# Mutating a minibinder against a halobacterial winged helix protein

The target is a winged helix-turn-helix domain-containing protein from Halobacteria, and the sequence used may represent just one domain. Its binding site spans several helices and loops, mixing acidic side chains with aromatic and aliphatic ones.

Target sequence: MSSTKDSPNTEDSGAYAEDSALTQLLGNGPKVSIIAAFLADPDPEFDYNVTEIADLAGVSRNTVYRHLDDLVDIGVIQKTRESGGSPRYKLNEDNAAAKRMAQLEWDLIDVLYEEE

Starting 70-residue minibinder: SRIRRLFQEFGDKATPIREAGEATSDPKERERYKQELLSVADVFSKELSSNEMALKQFEFILKKFLIAFQ

Backbone model:
Amino acid sequence: MSSTKDSPNTEDSGAYAEDSALTQLLGNGPKVSIIAAFLADPDPEFDYNVTEIADLAGVSRNTVYRHLDDLVDIGVIQKTRESGGSPRYKLNEDNAAAKRMAQLEWDLIDVLYEEE
Amino acid sequence: SRIRRLFQEFGDKATPIREAGEATSDPKERERYKQELLSVADVFSKELSSNEMALKQFEFILKKFLIAFQ
């Protein structure tokens, strides 16, 4: 059994959703960071389990569990399948609010990052 | 926009590679697809290298694709 524990006191976590355009606008609260993990995605059909969502969002697995049911209940995130007892999730592109959030993130990228 | 277009073009090239990597159970084949993905990503990283914020966003997109190879 091999595990690596990252115990950063001051370390930047690298490429996580908490540095996304949406979190720049709204702050990086845990629910916002979880939503942002599913945005700016050129392949939005790809799904993620809780461990992967936590890694993308830059939050603990426990934090994801705390908020994920609410996001599914609202319909912004959808459960896609169970794989070995591990549910997977993606952005619910059939939900109007989720569609608008995805569009908002791309529009923010256009405004905030584009130089030309 | 250029940045948005580059992200979409990366997605178009990288998605079949991610799908192939996810579909195979052969570790050597999976590693080959991972290296192919990184090679594609290198091209786009260079195109984005003059824009630090866009490069950081691209690195996050790449991280999402690499999850399939963990």
């Amino acid at each position: 059994m091999s595990s690596t524990k990252d115990s950063p006191n001051t370390e930047d976590s690298g490429a996580y959703a908490e540095d996304s355009a949406l979190t720049q606008l709204l702050g990086n609260g845990p629910k916002v960071s979880i939503i942002a993990a599913f945005l700016a995605d050129p392949d939005p059909e790809f799904d993620y389990n809780v461990t992967e969502i936590a890694d993308l969002a830059g939050v603990s697995r426990n934090t994801v569990y705390r908020h994920l049911d609410d996001l599914v209940d609202i319909g912004v995130i959808q459960k896609t399948r169970e794989s070995g007892g591990s549910p997977r999730y993606k952005l619910n592109e059939d939900n109007a609010a989720a569609k608008r959030m995805a569009q908002l993130e791309w529009d923010l990228i256009d405004v905030l990052y584009e130089e030309e | 926009s250029r940045i948005r277009r580059l992200f979409q073009e990366f997605g178009d090239k990288a998605t079949p590679i991610r799908e192939a990597g996810e579909a195979t159970s052969d570790p050597k084949e999976r590693e080959r697809y991972k290296q192919e993905l990184l090679s594609v990503a290198d091209v786009f990283s260079k195109e984005l290298s003059s824009n630090e914020m866009a490069l950081k966003q691209f690195e996050f997109i790449l991280k999402k694709f690499l999850i399939a190879f963990q």

The binder's first helix lay against the target's Trp106, Asp110 and the loop around Asp43, while its third reached Tyr16, Leu56 and Tyr113. Each variant was compared with the parent sequence, meaning the best design up to that point. All structures and outcomes were computational predictions, with no laboratory measurement behind them.

## G11N and S50R

With G11N and S50R, the modelled interface stayed about the same. Binder Asn11 packed against the target's Pro42, which glycine had only grazed, while loop position 50 made no lasting contact as either residue. Contacts elsewhere came and went, and neither mutation was kept.

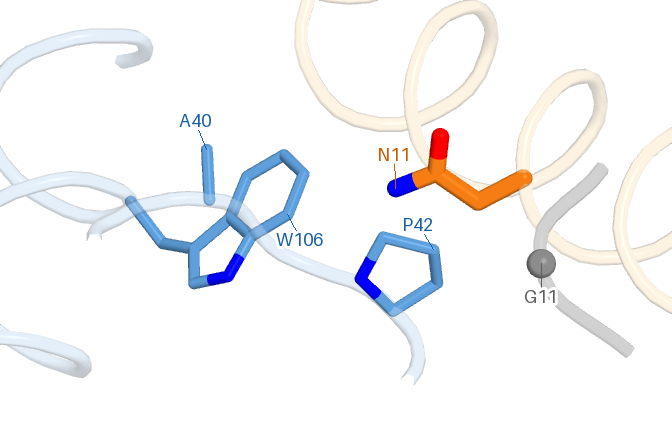
G11N near the target's Ala40, Pro42 and Trp106, with the old side chain in gray, the new one in orange and target residues in blue. Here and below, any dashes link polar atoms that lie close in one sampled model; a bond that most other predictions lack is treated as absent in the text.

## R2H and K63S

R2H and K63S made the modelled interface deteriorate sharply. Binder Lys63 had formed a salt bridge with the target's Asp55 and leaned on Leu56; the short serine touched Tyr16 instead. Position 2 had no stable contact before or after, so losing the lysine seemed the likelier cause.

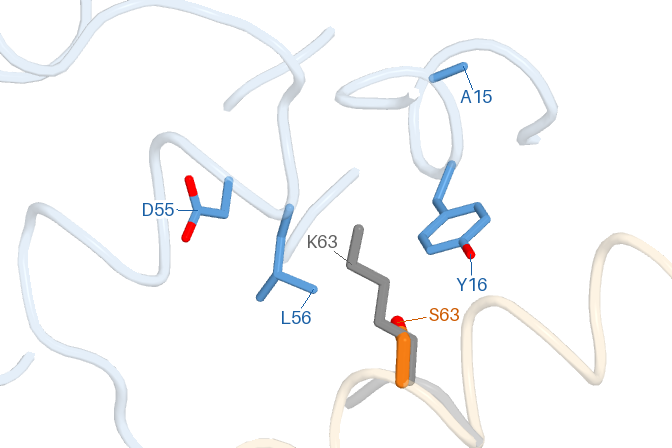
K63S with the target's Ala15, Tyr16, Asp55 and Leu56.

## R4W and K56E

The pair R4W and K56E left the modelled interface essentially level. Binder Trp4 still packed on the target's Trp106 but gave up arginine's salt bridges to Asp107 and Asp110. In the third helix, Glu56 lost lysine's bridge to the target's Asp19. These charge pairs appeared dispensable in this combination, and the parent sequence stayed.

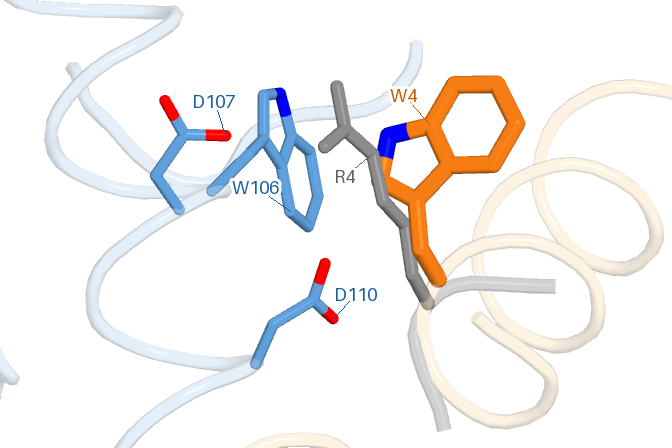
R4W beside the target's Trp106, Asp107 and Asp110.

## R18Y, F65S and Q70Y

Combining R18Y, F65S and Q70Y caused the modelled interface to deteriorate. Binder Tyr18 kept contact with the target's Phe46 but could not replace arginine's salt bridge to Asp43. Ser65 scarcely reached the target's Pro42, where phenylalanine had packed, and position 70 remained unengaged. Either loss along this target loop could have contributed.

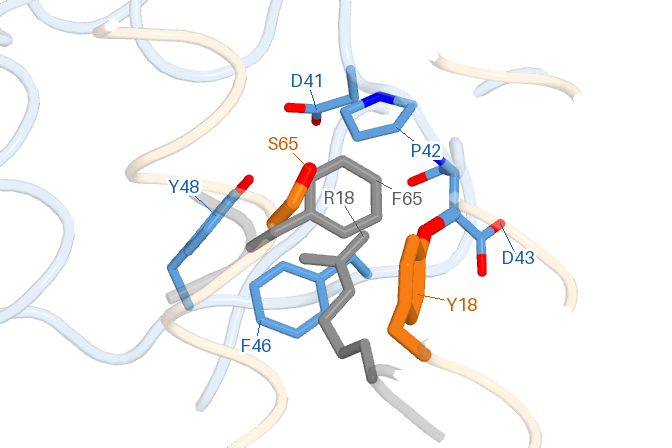
R18Y and F65S around the target's Pro42, Asp43 and Phe46.

## Q8E, G11Q, T15V and I67V

Q8E, G11Q, T15V and I67V produced no real change in the modelled interface. Binder Glu8 and Gln11 both packed on the target's Trp106, and Gln11 also reached Pro42 and hydrogen-bonded to the Ala40 backbone. Val15 lost threonine's contact with the target's Asp43, while Val67 retained isoleucine's partners, Tyr48, Glu52 and Leu56. Gains and losses may have cancelled, and the set was not adopted.

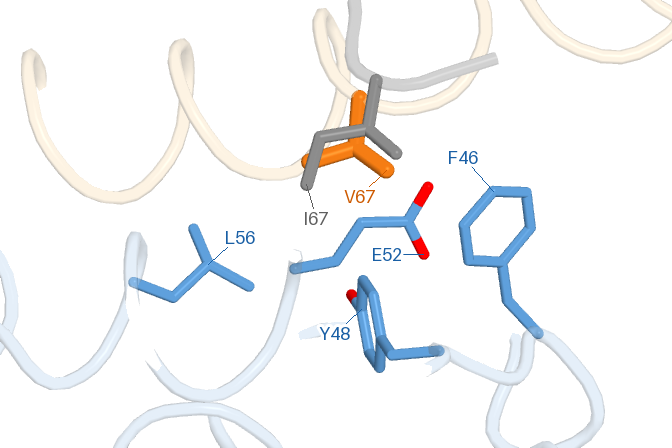
I67V among the target's Phe46, Tyr48, Glu52 and Leu56.

## F60I and K63E

Under F60I and K63E, the modelled interface deteriorated. Binder Phe60 had nestled among the target's Ala15, Tyr16, Ala17, Ala37 and Leu56, but the smaller, branched isoleucine reached only Tyr16. Glu63, now carrying the same charge as the target's Asp55, lost the salt bridge. Both mutations offered plausible explanations.

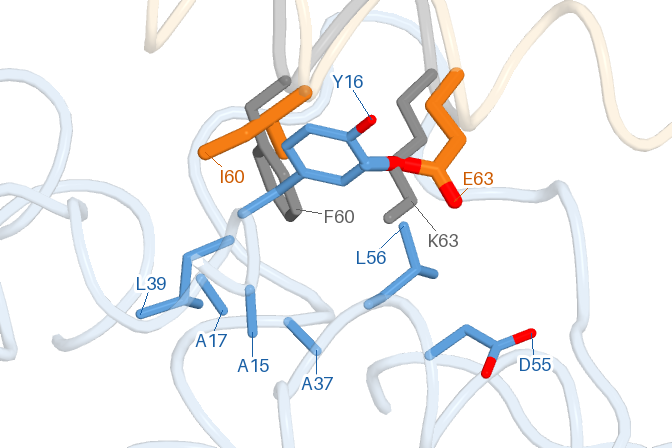
F60I and K63E near the target's Tyr16, Ala37, Asp55 and Leu56.

## K63L and K64L

Two leucines, K63L and K64L, also led the modelled interface to deteriorate. Binder Lys64 had hydrogen-bonded to the backbone of the target's Ala37 and Leu39 and paired with Asp41. Both leucines found packing partners, but those bonds disappeared, as did the bridge from position 63 to the target's Asp55. Hydrophobic contact apparently could not make up for the missing amino groups.

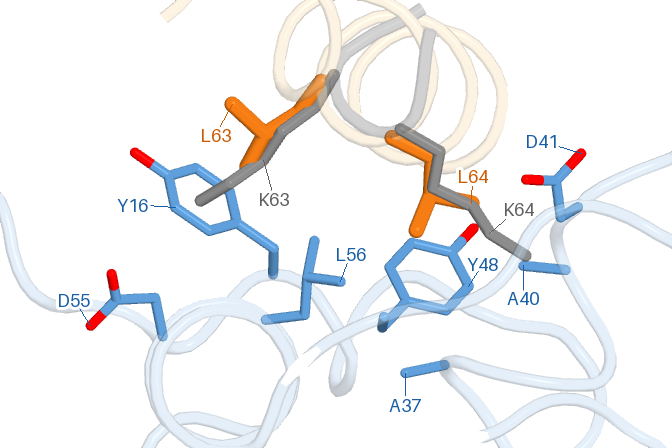
K63L and K64L with the target's Ala37, Asp41, Tyr48, Asp55 and Leu56.

## Q57A and K63R

The modelled interface deteriorated with Q57A and K63R. Binder Ala57 still touched the target's Tyr113 but lost glutamine's reach to Ile109. Arg63 preserved the bridge to the target's Asp55 while trading Leu56 for Tyr16. Keeping the positive charge was therefore not enough, although the shortened residue 57 may have been responsible.

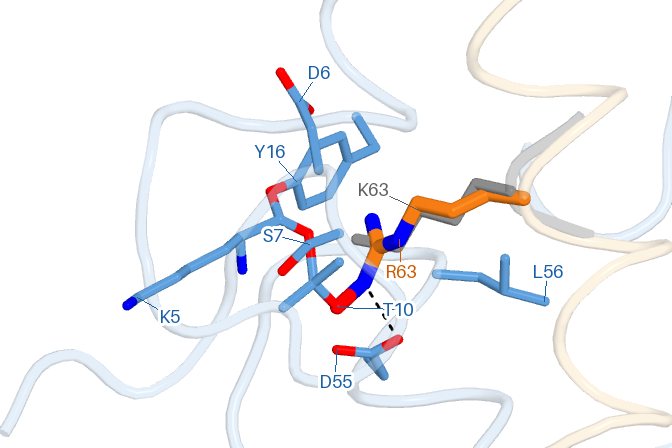
K63R beside the target's Tyr16, Asp55 and Leu56.

## F7Y, E22R and M53K

F7Y, E22R and M53K improved the modelled interface, and this variant became the parent sequence. Binder Arg22 kept glutamate's packing on the target's Phe46 and added a salt bridge and a backbone hydrogen bond with Asp47, despite lying near the positive Arg88. Tyr7 retained the target's Trp106 and Ile109, and Lys53 retained Tyr113. The charge reversal was the most visible gain, though it was never tested alone.

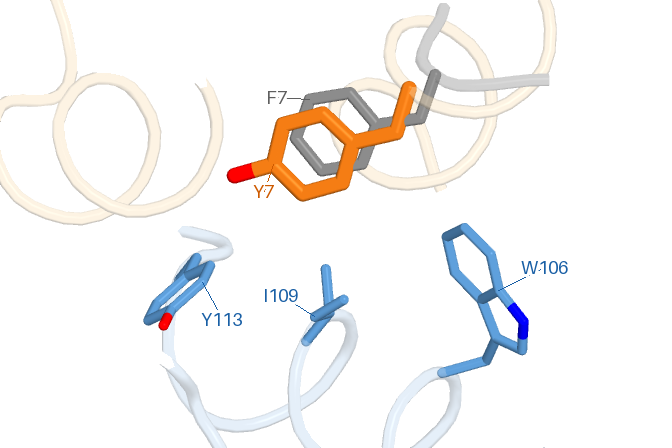
F7Y against the target's Trp106, Ile109 and Tyr113.

## G11Q and Q57D

With G11Q and Q57D, the modelled interface improved, and both were carried forward. Where glycine had offered almost nothing, binder Gln11 packed on the target's Pro42 and Trp106 and bonded to the Ala40 backbone. Asp57 kept the hydrogen bonds that glutamine made in this parent to the target's Tyr113 and Ala21 backbone. It exchanged Ile109 for Asp19 and lost a bond to Glu105, now a nearby like charge. Gln11 had made the same contacts in an earlier neutral variant, so it could not take sole credit.

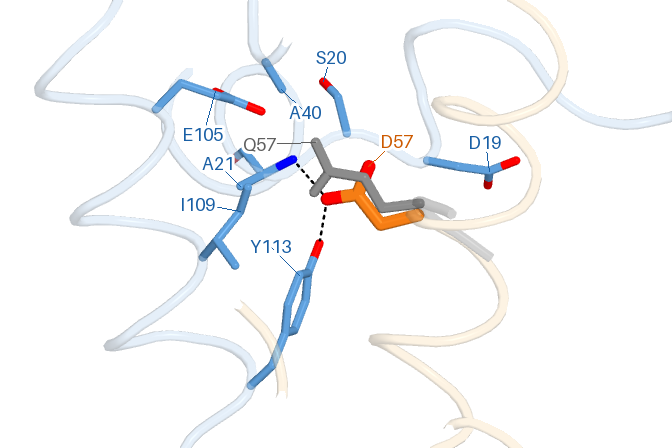
Q57D among the target's Asp19, Ser20, Ala21, Glu105 and Tyr113.

## N51K and I67Y

N51K and I67Y brought a steep deterioration in the modelled interface. Binder Asn51 had hydrogen-bonded to the target's Glu115 and Tyr113 backbone, whereas lysine only brushed them. Tyr67 gained a bond to the target's Asp55 but lost Tyr48. The binder's first helix also shed contacts with Tyr113 and Glu115, suggesting that this whole end of the interface had loosened.

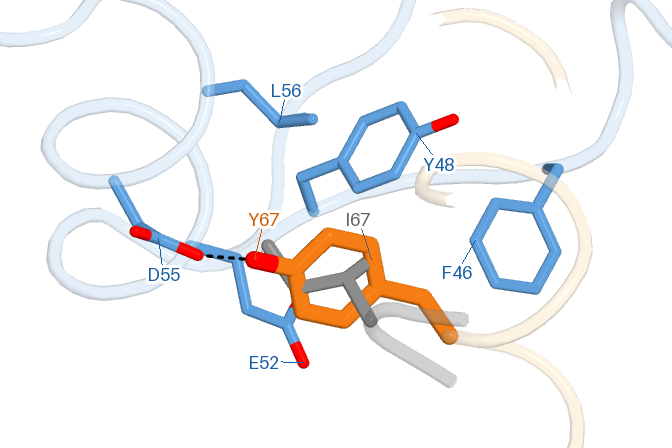
I67Y with the target's Tyr48, Glu52, Asp55 and Leu56.

## Y7W, Q8R, D57E and F65L

After Y7W, Q8R, D57E and F65L, the modelled interface deteriorated markedly. Binder Trp7 held only the target's Trp106, where tyrosine had also covered Ile109 and Tyr113, and Arg8 lost glutamine's contact with Trp106. Glu57 preserved aspartate's hydrogen bonds, and Leu65 gained packing on the target's Pro42. The thinner contact along the first helix was a plausible cause.

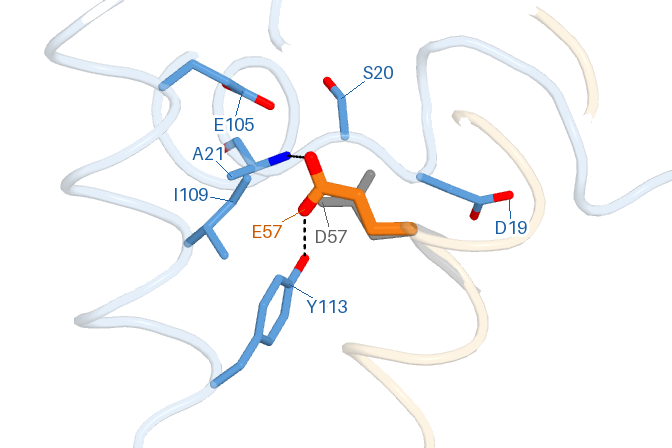
D57E near the target's Ser20, Ala21, Glu105, Ile109 and Tyr113.

## R4N, Q11L and N51E

R4N, Q11L and N51E together made the modelled interface deteriorate. Binder Asn4 replaced arginine's salt bridges with a hydrogen bond to the target's Asp110. Leu11 packed as glutamine had but could not bond to the target's Ala40 backbone, and Glu51 lost hold of Tyr113 and Glu115. Since an earlier variant had tolerated losing Arg4, the missing bonds at 11 and 51 may have mattered more.

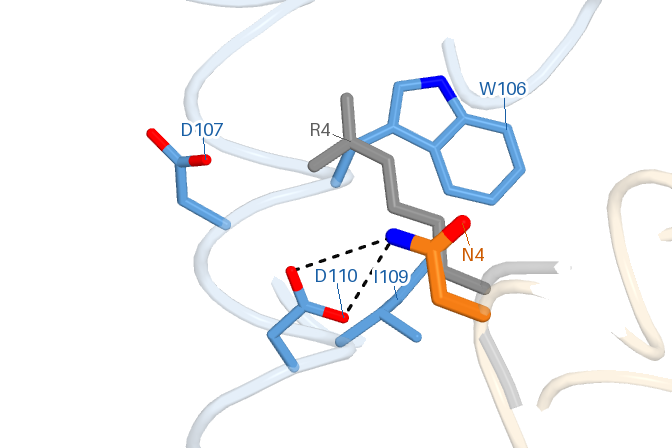
R4N beside the target's Trp106, Asp107 and Asp110.

## T15V, E19Q, A68V and Q70N

The modelled interface improved with T15V, E19Q, A68V and Q70N, giving a new parent sequence. Binder Glu19 had sat near the target's equally negative Asp43; neutral glutamine hydrogen-bonded to it and packed on Phe46. Val15 settled against the target's Pro42 and Asp43, and Val68 against Phe46, where their predecessors had made little contact. Position 70 stayed peripheral. Less repulsion and closer packing probably worked together.

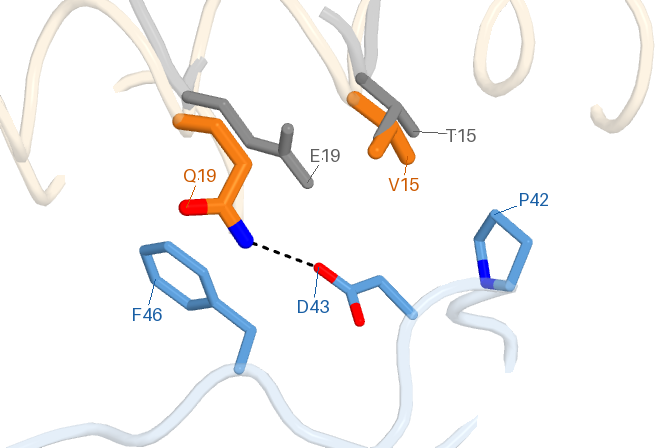
E19Q and T15V along the target's Pro42, Asp43 and Phe46.

## S1Q, F65P and N70M

S1Q, F65P and N70M were followed by a large deterioration in the modelled interface. Binder Gln1 lost serine's hydrogen bond to the target's Asp110, and Met70 made no persistent contact. Pro65 touched the target's Tyr16 and Leu56, far from phenylalanine's faint contact with Asp41. Proline lacks the backbone hydrogen that a helix needs, so it may have distorted the third helix.

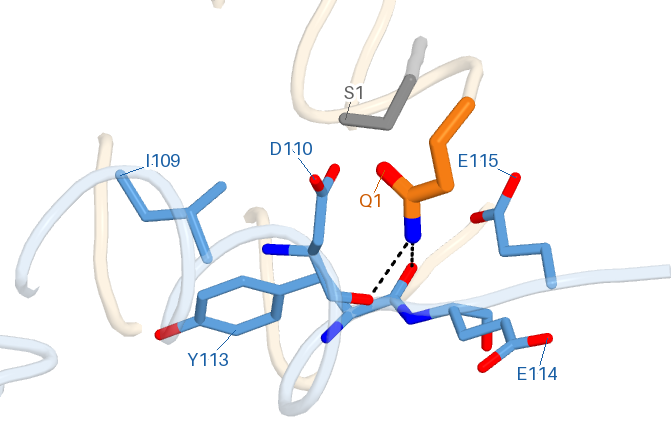
S1Q near the target's Asp110, Glu114 and Glu115.

## V15E, D57Q and E59D

With V15E, D57Q and E59D, the modelled interface deteriorated. Binder Glu15 kept valine's contact with the target's Pro42 but placed a negative charge near Asp41 and Asp43. Gln57 regained its bond to the target's Glu105, and position 59 hardly touched the target either way. Repulsion from the acidic loop was the simplest reading, though the reversal at 57 could also have counted.

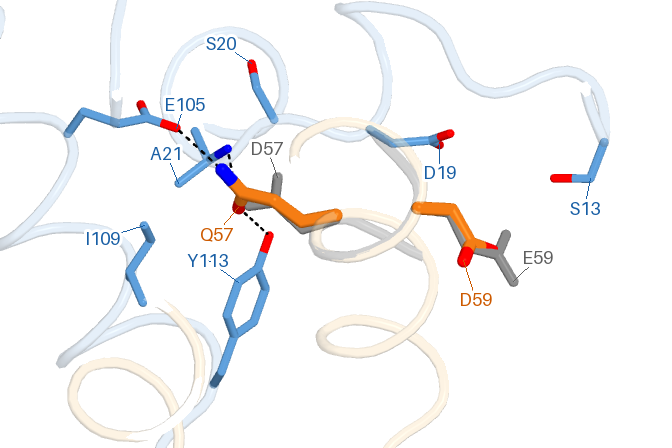
D57Q and E59D with the target's Ser13, Ser20, Ala21, Glu105 and Tyr113.

## R4K, A54E and F60Y

R4K, A54E and F60Y likewise saw the modelled interface deteriorate. Binder Lys4 kept the bridge to the target's Asp110 but not Asp107, and Glu54, while still on Tyr113, brought a like charge near Glu116. Tyr60 lost phenylalanine's contacts with the target's Ala15, Ala36 and Leu56 and gained Asp19, perhaps because its hydroxyl suited that nonpolar recess poorly.

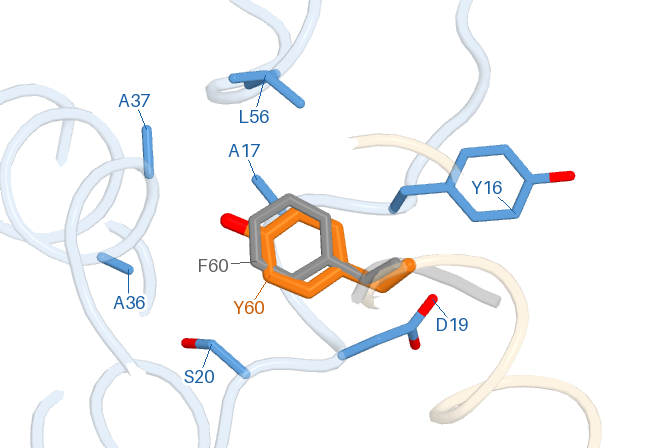
F60Y among the target's Tyr16, Ala17, Asp19, Ala36 and Leu56.

## R4Q, A54P, K56L and I67V

The modelled interface deteriorated heavily under R4Q, A54P, K56L and I67V. Binder Gln4 traded salt bridges for a hydrogen bond to the target's Asp110. Positions 54 and 56 let go of the target's Tyr113 and Asp19, respectively, while Val67 kept all of isoleucine's partners. An earlier neutral variant had done without Arg4 and Lys56, and another had carried Val67, which left the proline in the third helix as the leading suspect.

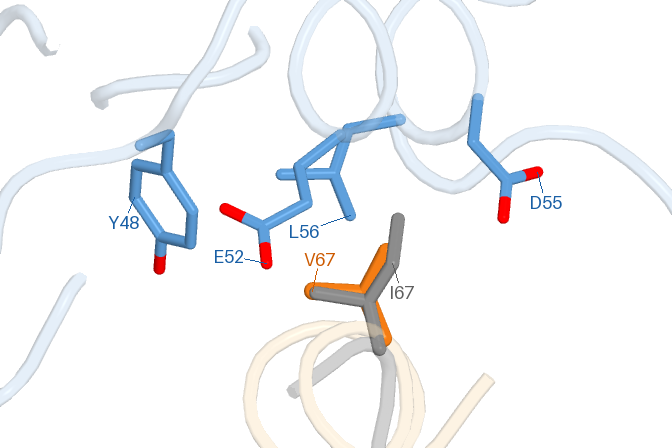
I67V against the target's Tyr48, Glu52, Asp55 and Leu56.

## The final design

The best design carried F7Y, G11Q, T15V, E19Q, E22R, M53K, Q57D, A68V and Q70N. Its modelled interface was confidently predicted and greatly improved over the start.

Final sequence: SRIRRLYQEFQDKAVPIRQAGRATSDPKERERYKQELLSVADVFSKELSSNEKALKDFEFILKKFLIVFN

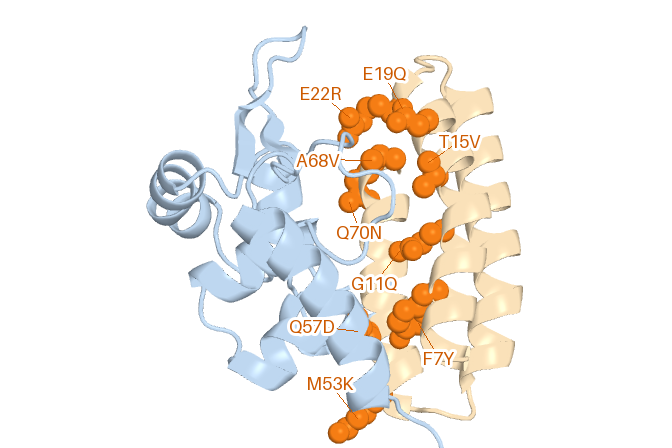
The final complex, with the target in pale blue, the binder in pale orange and side chains that differ from the start as orange spheres.

## What this target wants from a binder

Because mutations came in groups, these preferences were inferred from combinations. Along the target's loop from Ala40 to Tyr48, the predictions favored positive or neutral partners: binder Arg18 and Arg22 for salt bridges, Gln11 and Gln19 for hydrogen bonds, and valines at 15 and 68 for packing. On the target's last helix, they favored Tyr7 across Trp106, Ile109 and Tyr113, with Asn51 bonding nearby. Binder Arg4 paired with acids there, although one variant managed without it.

In the binder's third helix, the predictions favored Phe60 in the recess between the target's Tyr16 and Leu56, Lys63 at Asp55, and Lys64 bonding to the target backbone. Position 57 suited a hydrogen-bonding side chain, aspartate in the best design, and 67 an aliphatic one.

The predictions argued against acidic residues facing the target's Asp41 and Asp43, prolines in the third helix, and replacing the binder's Asn51, Phe60 or Lys63. They also cautioned against giving up a hydrogen bond to the target's backbone for packing alone.